The target is an Lrp/AsnC ligand binding domain-containing protein from Herbaspirillum: MTGLCNKIFRTKPISAAAKICHSGLWKTHAEIKRCLLTFVTMPEIIDANRITGEDCFLVRLLVEEMAQLEAAIDTLAKFGPVTTSVILASYPSKAIVART

The starting antibody Fv, with each chain numbered sequentially: VH: QVQLVQSGGEVKKPGASVKVSCKASGYGFSRHAFSWVRQAPGQGLEWMGWIVALFDLDNYEQKFQGRVTMTTDTSTGTAYMELRSLTSDDTAVYYCARHDVKEIGSWIGLWMAVWGQGTTVTVSS VL: DIQLTQSPDSLAVSLGERATINCKSSQSLFSSMDQRNYLAWYQQKPGQPPKLLIYWASTRESGVPDRFSGSGSGTDFTLTISSLQAEDVAVYYCQQNYDLDITFGGGTKVDIK

In silico complex, binder last:
């Protein structure tokens, strides 16, 4: 049995983080909700966070190929400048513990 | 292909509540917005709000804020609208409608492409 | 809050003639970001739920006959039925979702003269 065949047929998903900053345009509740509605329709987006500083969205993407990542970034770029980071490694998260 | 089937008509007394269900057939329930729209006899259309299960998104019309609760049950593909403290002014046909995504890569408009058959709610003493 | 005013409230048109319905918005519905107008038109026949005809001001929904067309931009919009048919007797509503707080126009009843 060769490990080469297994590598060919099974690739790890590509995980990335994208920061989308919409300078001055997140001023209305409607613009924020419209952006979130667009994220709802993009299956490669697995979560979304609104962050302080420059008033940006931070989204995590999970895709099978780099071409899918490029297409997702092109869609996100319609909202504003996009900064993308491919995630090289992820370390286990701590469990969220409810206080009793 | 997608169908929205609403619960049956109801007669209510003033001060009661009504909860109308809207069962969606097909896939993608959690990724679509659902609006509730009512129409009093002989009147125009009045939008009440929309809800999306994914990301827990909603938007209520100010007139109904505090009196209406919209919820979803993703396991059954069912949207719900509950209207409390009913008066005779709430007598209407209540519609659910699913919004369709019309173009990927553009701002999403909320276009009510699929409508339920309507649920008649009559409020009388 | 964006208000939509339809005119006329009702009209009667002979079969095969043109019907024209106007919708005026209290604010511009044009988004310079995507170059779109956030206006739709619905048809409601007696005893039936509304049916989407036109979205983005001028795009026909699938299955809607070519005689229905939408036009306009900004604050002034028009639905035209180029050759009225018997099955077009209905109430027509405009609808906006520019700010996601959806509103409808008051409706225009179209009858055969």
């Amino acid at each position: 049995m060769t490990g080469l065949c297994n590598k060919i047929f099974r690739t790890k998903p590509i995980s990335a983080a994208a920061k989308i900053c919409h300078s001055g345009l997140w001023k209305t509740h409607a613009e924020i909700k419209r952006c979130l509605l667009t994220f709802v329709t993009m299956p490669e987006i697995i979560d979304a966070n609104r962050i302080t500083g420059e008033d940006c969205f931070l989204v995590r993407l999970l895709v099978e190929e780099m071409a899918q990542l490029e297409a997702a970034i092109d869609t996100l770029a319609k909202f504003g400048p996009v900064t993308t980071s491919v995630i090289l490694a992820s370390y286990p998260s701590k469990a969220i513990v409810a206080r009793t | 292909q997608v169908q929205l089937v609403q619960s049956g008509g109801e007669v209510k007394k003033p001060g009661a509540s009504v909860k109308v269900s809207c069962k969606a057939s097909g896939y993608g329930f959690s990724r679509h917005a659902f609006s509730w729209v009512r129409q009093a006899p002989g009147q125009g259309l009045e939008w009440m709000g929309w809800i999306v299960a994914l990301f827990d998104l909603d938007n209520y019309e100010q007139k109904f804020q505090g009196r209406v609760t919209m919820t979803t049950d993703t396991s059954t593909g069912t949207a719900y609208m509950e209207l409390r403290s009913l008066t005779s002014d709430d007598t209407a046909v209540y519609y659910c409608a699913r919004h369709d995504v019309k173009e990927i890569g553009s701002w999403i408009g909320l276009w009510m492409a699929v409508w339920g058959q309507g649920t008649t709610v009559t409020v009388s003493s | 809050d964006i208000q939509l005013t339809q005119s006329p409230d009702s009209l009667a048109v002979s079969l095969g003639e043109r019907a024209t319905i106007n919708c005026k918005s209290s604010q511009s519905l044009f988004s310079s970001m995507d170059q779109r107008n956030y206006l739709a038109w619905y048809q409601q026949k007696p005893g039936q739920p509304p049916k989407l005809l036109i979205y983005w001001a001028s795009t026909r929904e699938s299955g809607v006959p070519d005689r229905f067309s939408g036009s306009g931009s900004g604050t002034d919009f028009t639905l035209t039925i180029s050759s009225l048919q018997a099955e077009d007797v209905a109430v027509y509503y405009c609808q906006q979702n520019y700010d996601l707080d959806i509103t409808f126009g008051g409706g225009t009843k179209v009858d055969i003269k």

Every structure and binding outcome here is a computed prediction, and none has been checked by experiment.

Round 1 combines VH R31N, VH L54Y and VL Y38W, and predicted binding is unchanged. Each replacement takes over much of the old job. VH Asn31 still hydrogen bonds to the backbone of target Val40, VH Tyr54 still rests against that valine, and VL Trp38 lies against target Arg34 as the tyrosine did. The starting design stays.

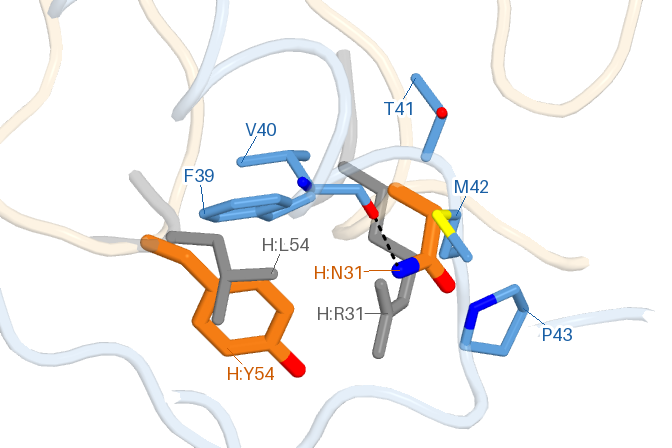
VH R31N and L54Y near target Val40 and Pro43, with old side chains in gray, new ones in orange and target residues in blue. These views use one predicted model apiece and draw its polar contacts as dashes; the text goes by what most predictions agree on, which may be fewer bonds.

Round 2 tries VH L57F and S106N, and computed binding goes down. In CDR-H2, the phenylalanine extends the leucine's contact with target Leu36 to Lys33 and Leu37. In CDR-H3, the asparagine loses the serine's faint touch on target Thr38 and Lys78. The contacts don't clearly explain the drop.

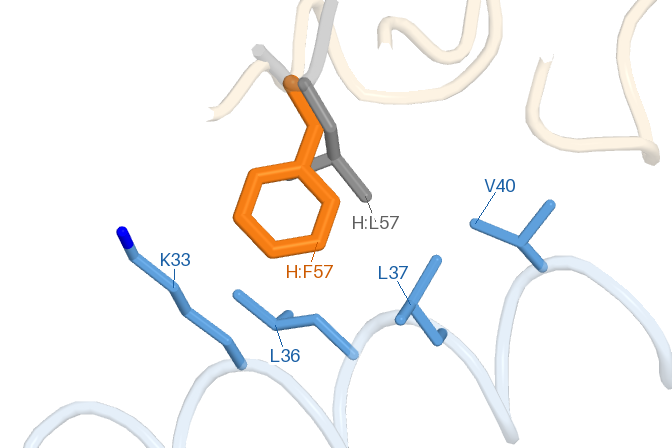
VH L57F beside target Lys33, Leu36 and Leu37.

In round 3, VH A33P and L54F are predicted to improve binding. VH Phe54 keeps the leucine's contact with target Val40 and also reaches Ile46 on a target strand, while VH Pro33 in CDR-H1 only grazes target Leu37. Covering more nonpolar surface is a plausible reason, though proline may also stiffen its loop. Both mutations are carried forward.

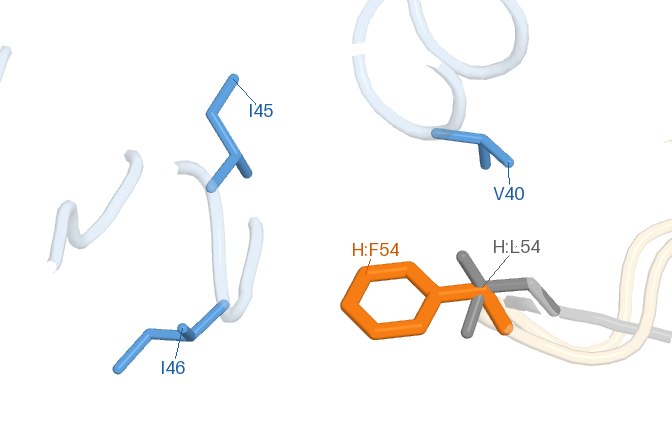
VH L54F with target Val40, Ile45 and Ile46.

Round 4 brings VH R31W, VH F55K and VL Y98W, and predicted binding is sharply reduced. In the best design so far, VH Arg31 hydrogen bonds to the target backbone at Val40, Met42 and Ile45, VH Phe55 covers a patch including target Leu36, Phe39 and Val40, and the VL Tyr98 backbone bonds to target Arg34. The mutant cannot be placed reliably, so its contacts are unknown. Tryptophan probably cannot reproduce the arginine's bonds, and lysine seems ill suited to a greasy patch.

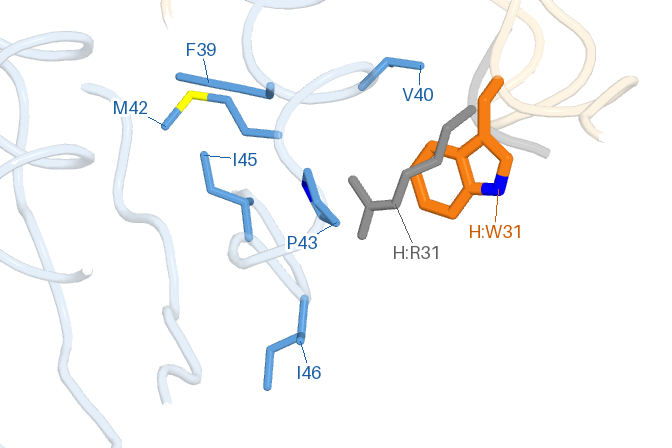
VH R31W with target Val40, Met42 and Ile45.

With VH I108F and VL L100Q in round 5, computed binding holds steady. VH Phe108 leans on target Arg34, giving up the isoleucine's packing against target Leu37, Thr38 and Thr41. VL Gln100 trades the leucine's helix contacts for packing and a hydrogen bond at target Ala30. New contacts elsewhere in CDR-H3 may offset the losses, and neither mutation is kept.

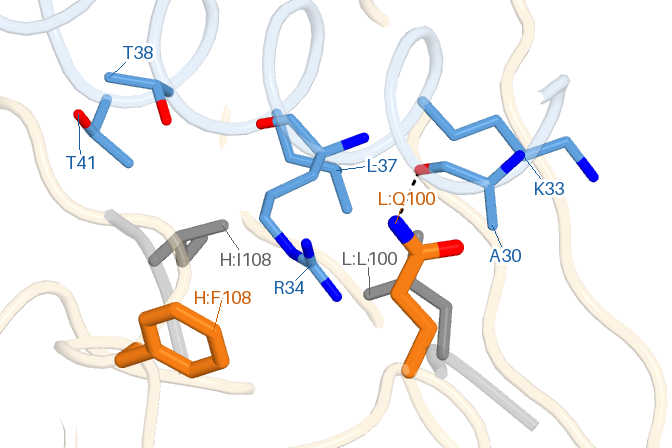
VL L100Q and VH I108F along target Ala30, Arg34 and Leu37.

Round 6 makes two CDR-H3 mutations, VH V101I and W107Y, and leaves predicted binding about the same. Isoleucine meets target Thr41 just as valine did. The smaller tyrosine ring retains target Arg34 and Phe79 but lets go of Cys35. These conservative swaps preserve most of the packing and are not adopted.

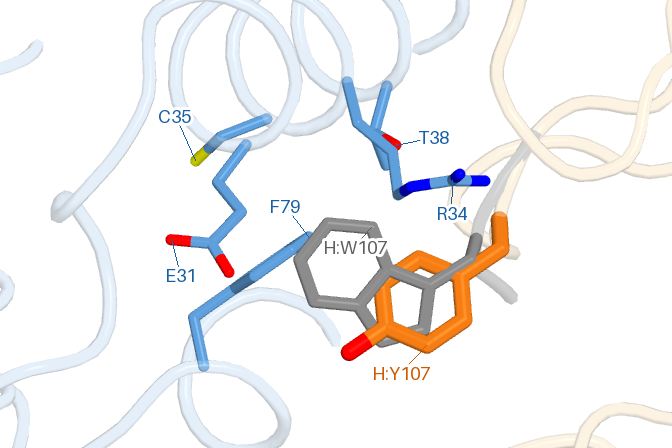
VH W107Y near target Arg34, Cys35 and Phe79.

Round 7 pairs VH G105S with VL D99Q, and predicted binding is unchanged. VH Ser105 loses the glycine's backbone hydrogen bond to target Lys78, while VL Gln99, like the aspartate before it, only brushes target Arg34. The lost bond appears dispensable, and the design stays as it was.

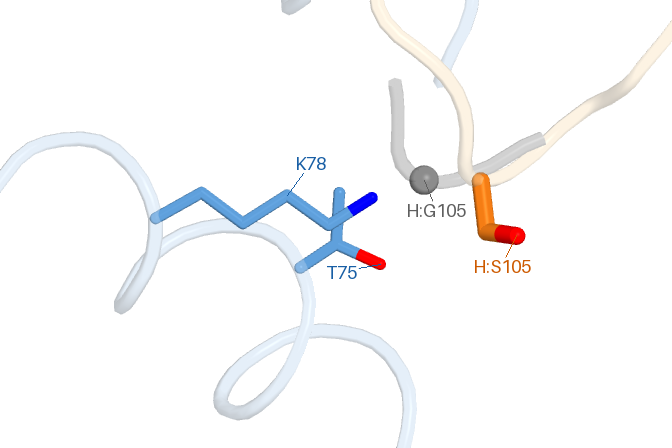
VH G105S beside target Thr75 and Lys78.

In round 8, VL Y98L and L100N make no real difference to computed binding. VL position 98 bonds to target Arg34 through its backbone, which leucine can do as well as tyrosine. VL Asn100 replaces packing on target Lys33 and Leu37 with hydrogen bonds to Arg34 and the Ala30 backbone. This part of CDR-L3 seems to accept polar or nonpolar contacts, and the pair is set aside.

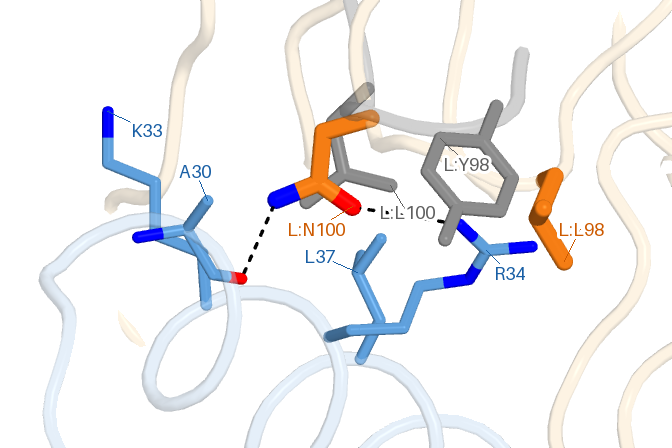
VL L100N and Y98L facing target Ala30, Lys33 and Arg34.

Round 9 tests VH S30H and F55Y, which are predicted to impair binding. VH position 30 hardly reaches target Val40 with either side chain. VH Tyr55 keeps target Leu36 and Val40 but loses Phe39, Asp47 and Ala48. Nearby, VH Arg31 loses two of its bonds and VH Phe54 leaves target Ile46. The added hydroxyl may be hard to bury, unsettling its neighbors, although it is not tested alone.

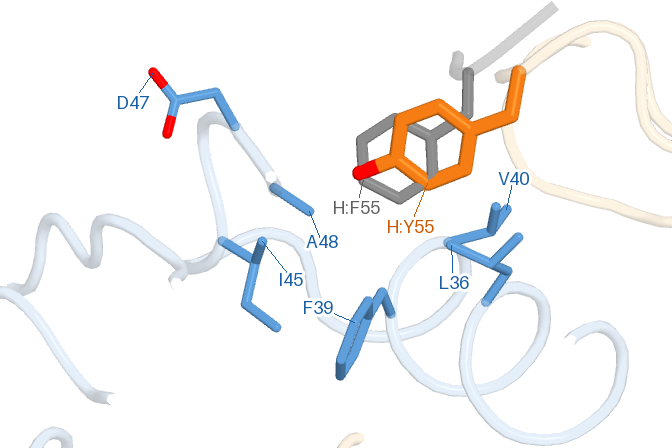
VH F55Y among target Leu36, Phe39, Val40 and Asp47.

After VL Y98F and L100Y in round 10, computed binding stays level. VL Tyr100 covers the same target residues as the leucine, Lys33, Arg34 and Leu37, and adds a hydrogen bond to Arg34. Meanwhile VL Phe98, VL Asn97 and VH Ile108 lose their backbone bonds to that arginine. Gains and losses apparently cancel, and nothing is carried forward.

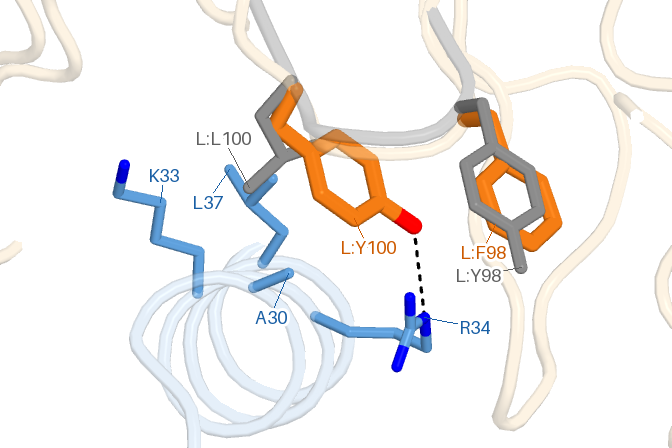
VL L100Y and Y98F beside target Lys33, Arg34 and Leu37.

Round 11 introduces VH F54D and G105N, and predicted binding is reduced. VH Asp54 makes no lasting contact where the ring covered target Val40 and Ile46, and VH Arg31 loses its bonds to the target backbone. VH Asn105 exchanges the bond to target Lys78 for glancing contacts. A short, charged side chain facing nonpolar surface is a likely problem, though the asparagine may contribute.

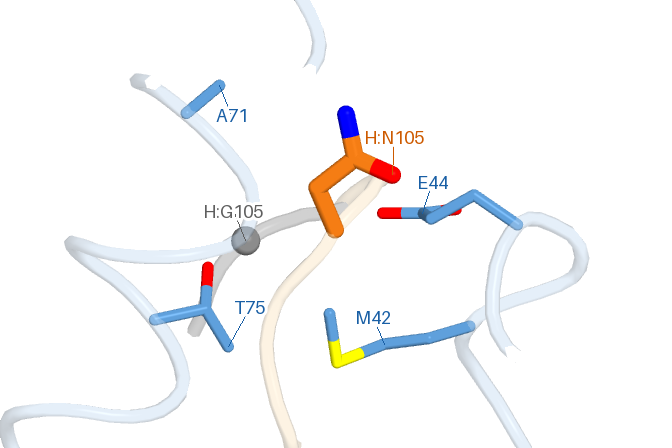
VH G105N near target Glu44, Ala71 and Thr75, with the old binder laid onto the new pose.

Round 12 makes VH R31K and VL N97D, and computed binding goes down. VL Asp97 keeps its backbone bond to target Arg34 and adds a salt bridge. VH Lys31, however, merely rests on target Val40, without the arginine's bonds to the backbone of Val40, Met42 and Ile45. Positive charge alone seems insufficient here: arginine's broad guanidinium group can reach several carbonyls in a way lysine cannot easily copy.

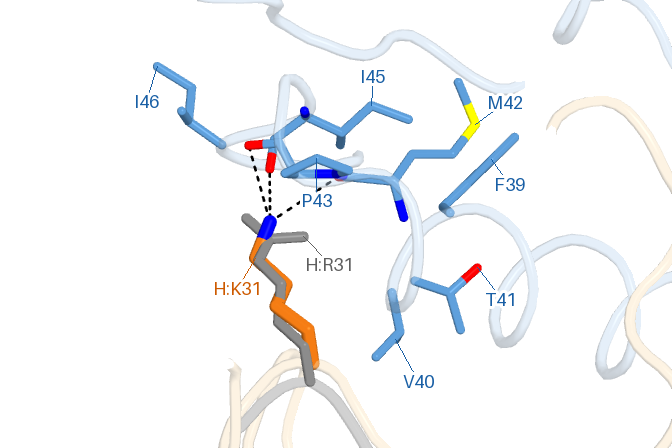
VH R31K beside target Val40, Met42 and Ile45.

In round 13, VH W50A and VL D99G are predicted to impair binding. The tryptophan lies against target Lys33 and Leu37, and alanine is too short to reach either. The glycine removes only light contacts with target Ala30 and Arg34, but other binder residues also lose their hold on Arg34. A gap left by the ring, a looser CDR-L3, or both could be responsible.

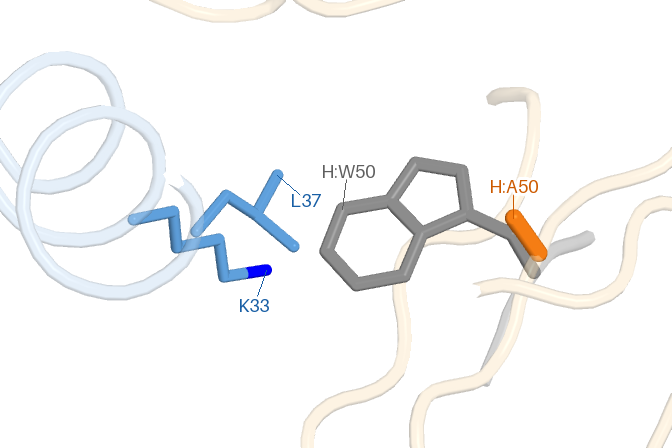
VH W50A opposite target Lys33 and Leu37.

Round 14 shortens two side chains with VH L57S and V101G, and predicted binding is reduced. VH Ser57 only skims target Leu36, where the leucine packed, and VH Gly101 has nothing to replace the valine's contact with target Thr41. Lost packing at either point on this helix could explain the result.

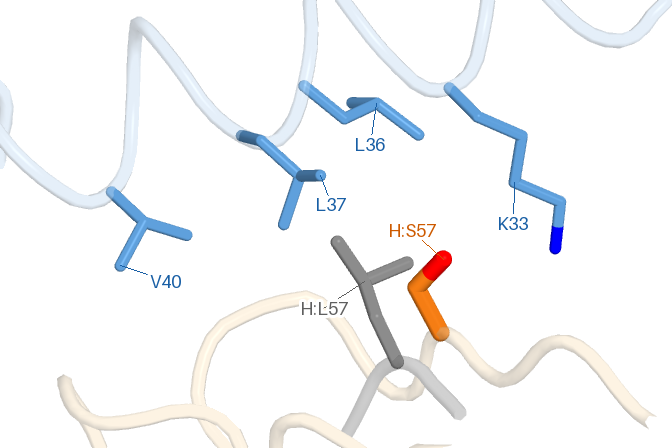
VH L57S near target Lys33 and Leu36.

Round 15 combines VH I104Y with VL M33W, and computed binding goes up. VH Ile104 had no stable contact, whereas the tyrosine lies along the target loop of Met42, Pro43 and Glu44 and hydrogen bonds to Glu44. In CDR-L1, the tryptophan meets target Lys78 and Phe79, where the methionine touched target Leu25. VL Asp99 also gains a salt bridge to target Arg34, though two backbone bonds to that arginine disappear. Both rings plausibly help by widening the interface, and both join the best design so far.

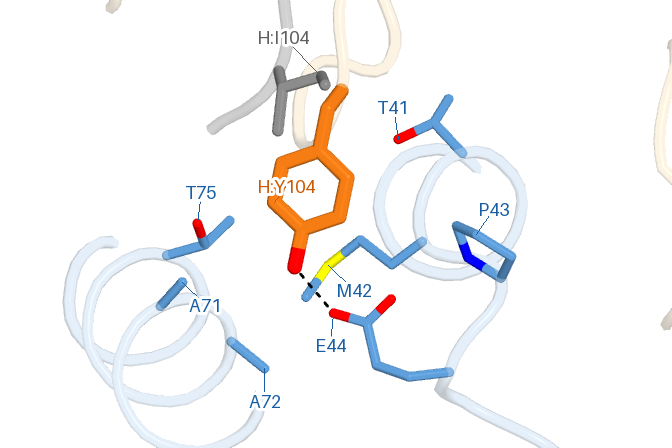
VH I104Y alongside target Met42, Pro43 and Glu44.

With VH F54Y, L57M and G105T in round 16, computed binding goes down steeply. VH Tyr54 swaps packing on target Ile46 for a bond to its backbone and contact with Val40, and VH Met57 reaches target Leu37 as well as Leu36. VH Thr105 loses the backbone bond that glycine now makes to target Thr41, and the VL Asp99 salt bridge vanishes. A branched residue may distort CDR-H3, but the three effects cannot be separated.

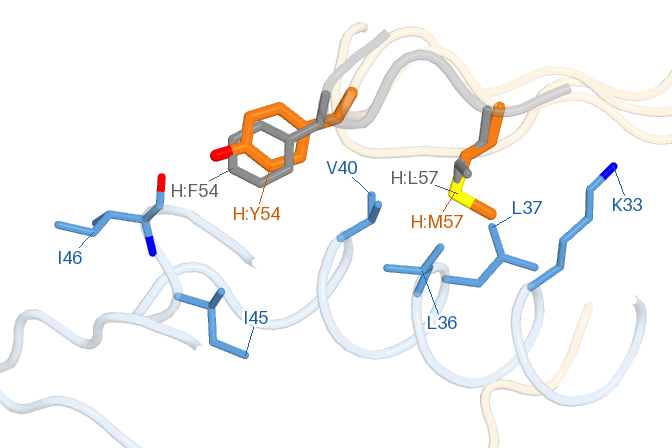
VH F54Y and L57M with target Leu36, Leu37, Val40 and Ile46.

Round 17 applies VH V101I, VH W107Y and VL Y38A, and predicted binding is improved. VH Ile101 stays on target Thr41, VH Tyr107 adds target Leu37 to its Arg34 contact, and VH Leu110 returns to Leu37. VL position 38 has no steady target contact before or after. The two VH mutations were neutral in round 6, so the gain probably depends on the alanine, perhaps by making room for CDR-H3, or on the mutations from round 15. All three are kept.

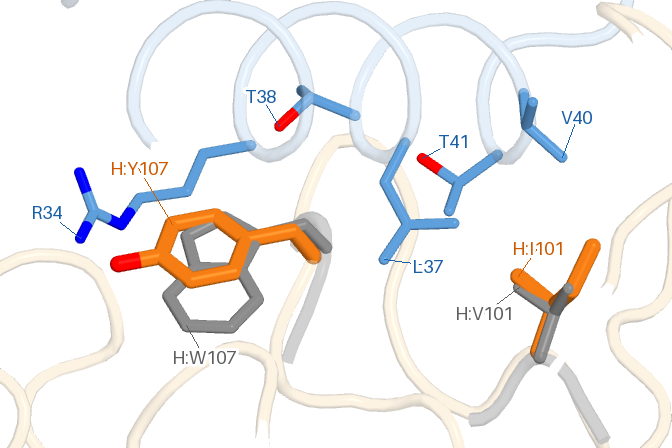
VH W107Y and V101I against target Arg34, Leu37 and Thr41.

In round 18, VH D58I, E103V and Y104I are predicted to impair binding severely. None of the new residues holds a target contact. VH position 58 loses its backbone bond to target Lys33, VH position 103 its slight touch on target Thr41, and VH position 104 all its contacts with target Met42, Pro43, Glu44 and Thr75. Together with round 15, this suggests that the tyrosine matters, without isolating it.

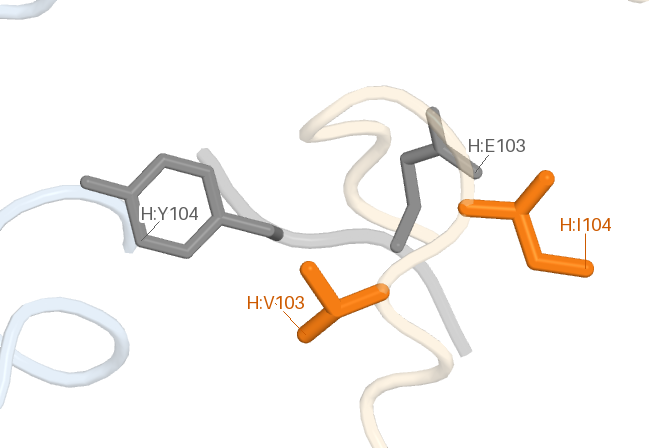
VH Y104I and E103V with the old binder laid onto the new pose and no target residue close enough to draw.

The best design overall comes from round 17 and carries VH A33P, L54F, V101I, I104Y and W107Y with VL M33W and Y38A. Its interface is modelled with confidence, and its predicted binding is greatly improved over the start.

Its sequence: VH: QVQLVQSGGEVKKPGASVKVSCKASGYGFSRHPFSWVRQAPGQGLEWMGWIVAFFDLDNYEQKFQGRVTMTTDTSTGTAYMELRSLTSDDTAVYYCARHDIKEYGSYIGLWMAVWGQGTTVTVSS VL: DIQLTQSPDSLAVSLGERATINCKSSQSLFSSWDQRNALAWYQQKPGQPPKLLIYWASTRESGVPDRFSGSGSGTDFTLTISSLQAEDVAVYYCQQNYDLDITFGGGTKVDIK

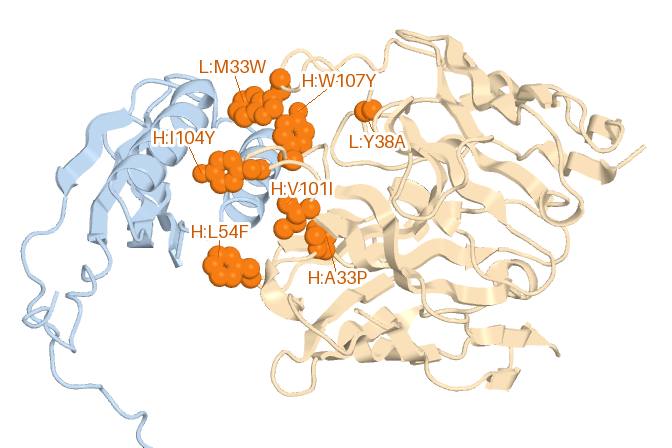
The final complex, with the target in pale blue, the binder in pale orange and side chains that differ from the start as orange spheres.

For this target, the predictions favor broad nonpolar coverage of the helix from Lys33 to Thr41 and the nearby strand. That means aromatic rings at VH Trp50, Phe54 and Phe55, supported by aliphatic side chains at VH 52, 57, 101 and 110. The target loop from Met42 to Ile45 appears best served by VH Arg31, bonding to its backbone, and VH Tyr104, which offers both a ring and a hydrogen bond. VL Trp33 extends the interface to target Lys78 and Phe79, while VH Tyr107 and VL Asp99 engage target Arg34. VL positions 98 and 100 tolerate varied chemistry.

The predictions disfavor designs that put charge at VH 54 or 55, add a hydroxyl at VH 55, shrink the side chains facing the helix, or replace VH Arg31 once its backbone bonds are fully formed. Leucine at VH 57 and a small residue at VH 105 also look safest. Because the mutations always came in groups, each of these preferences is an inference.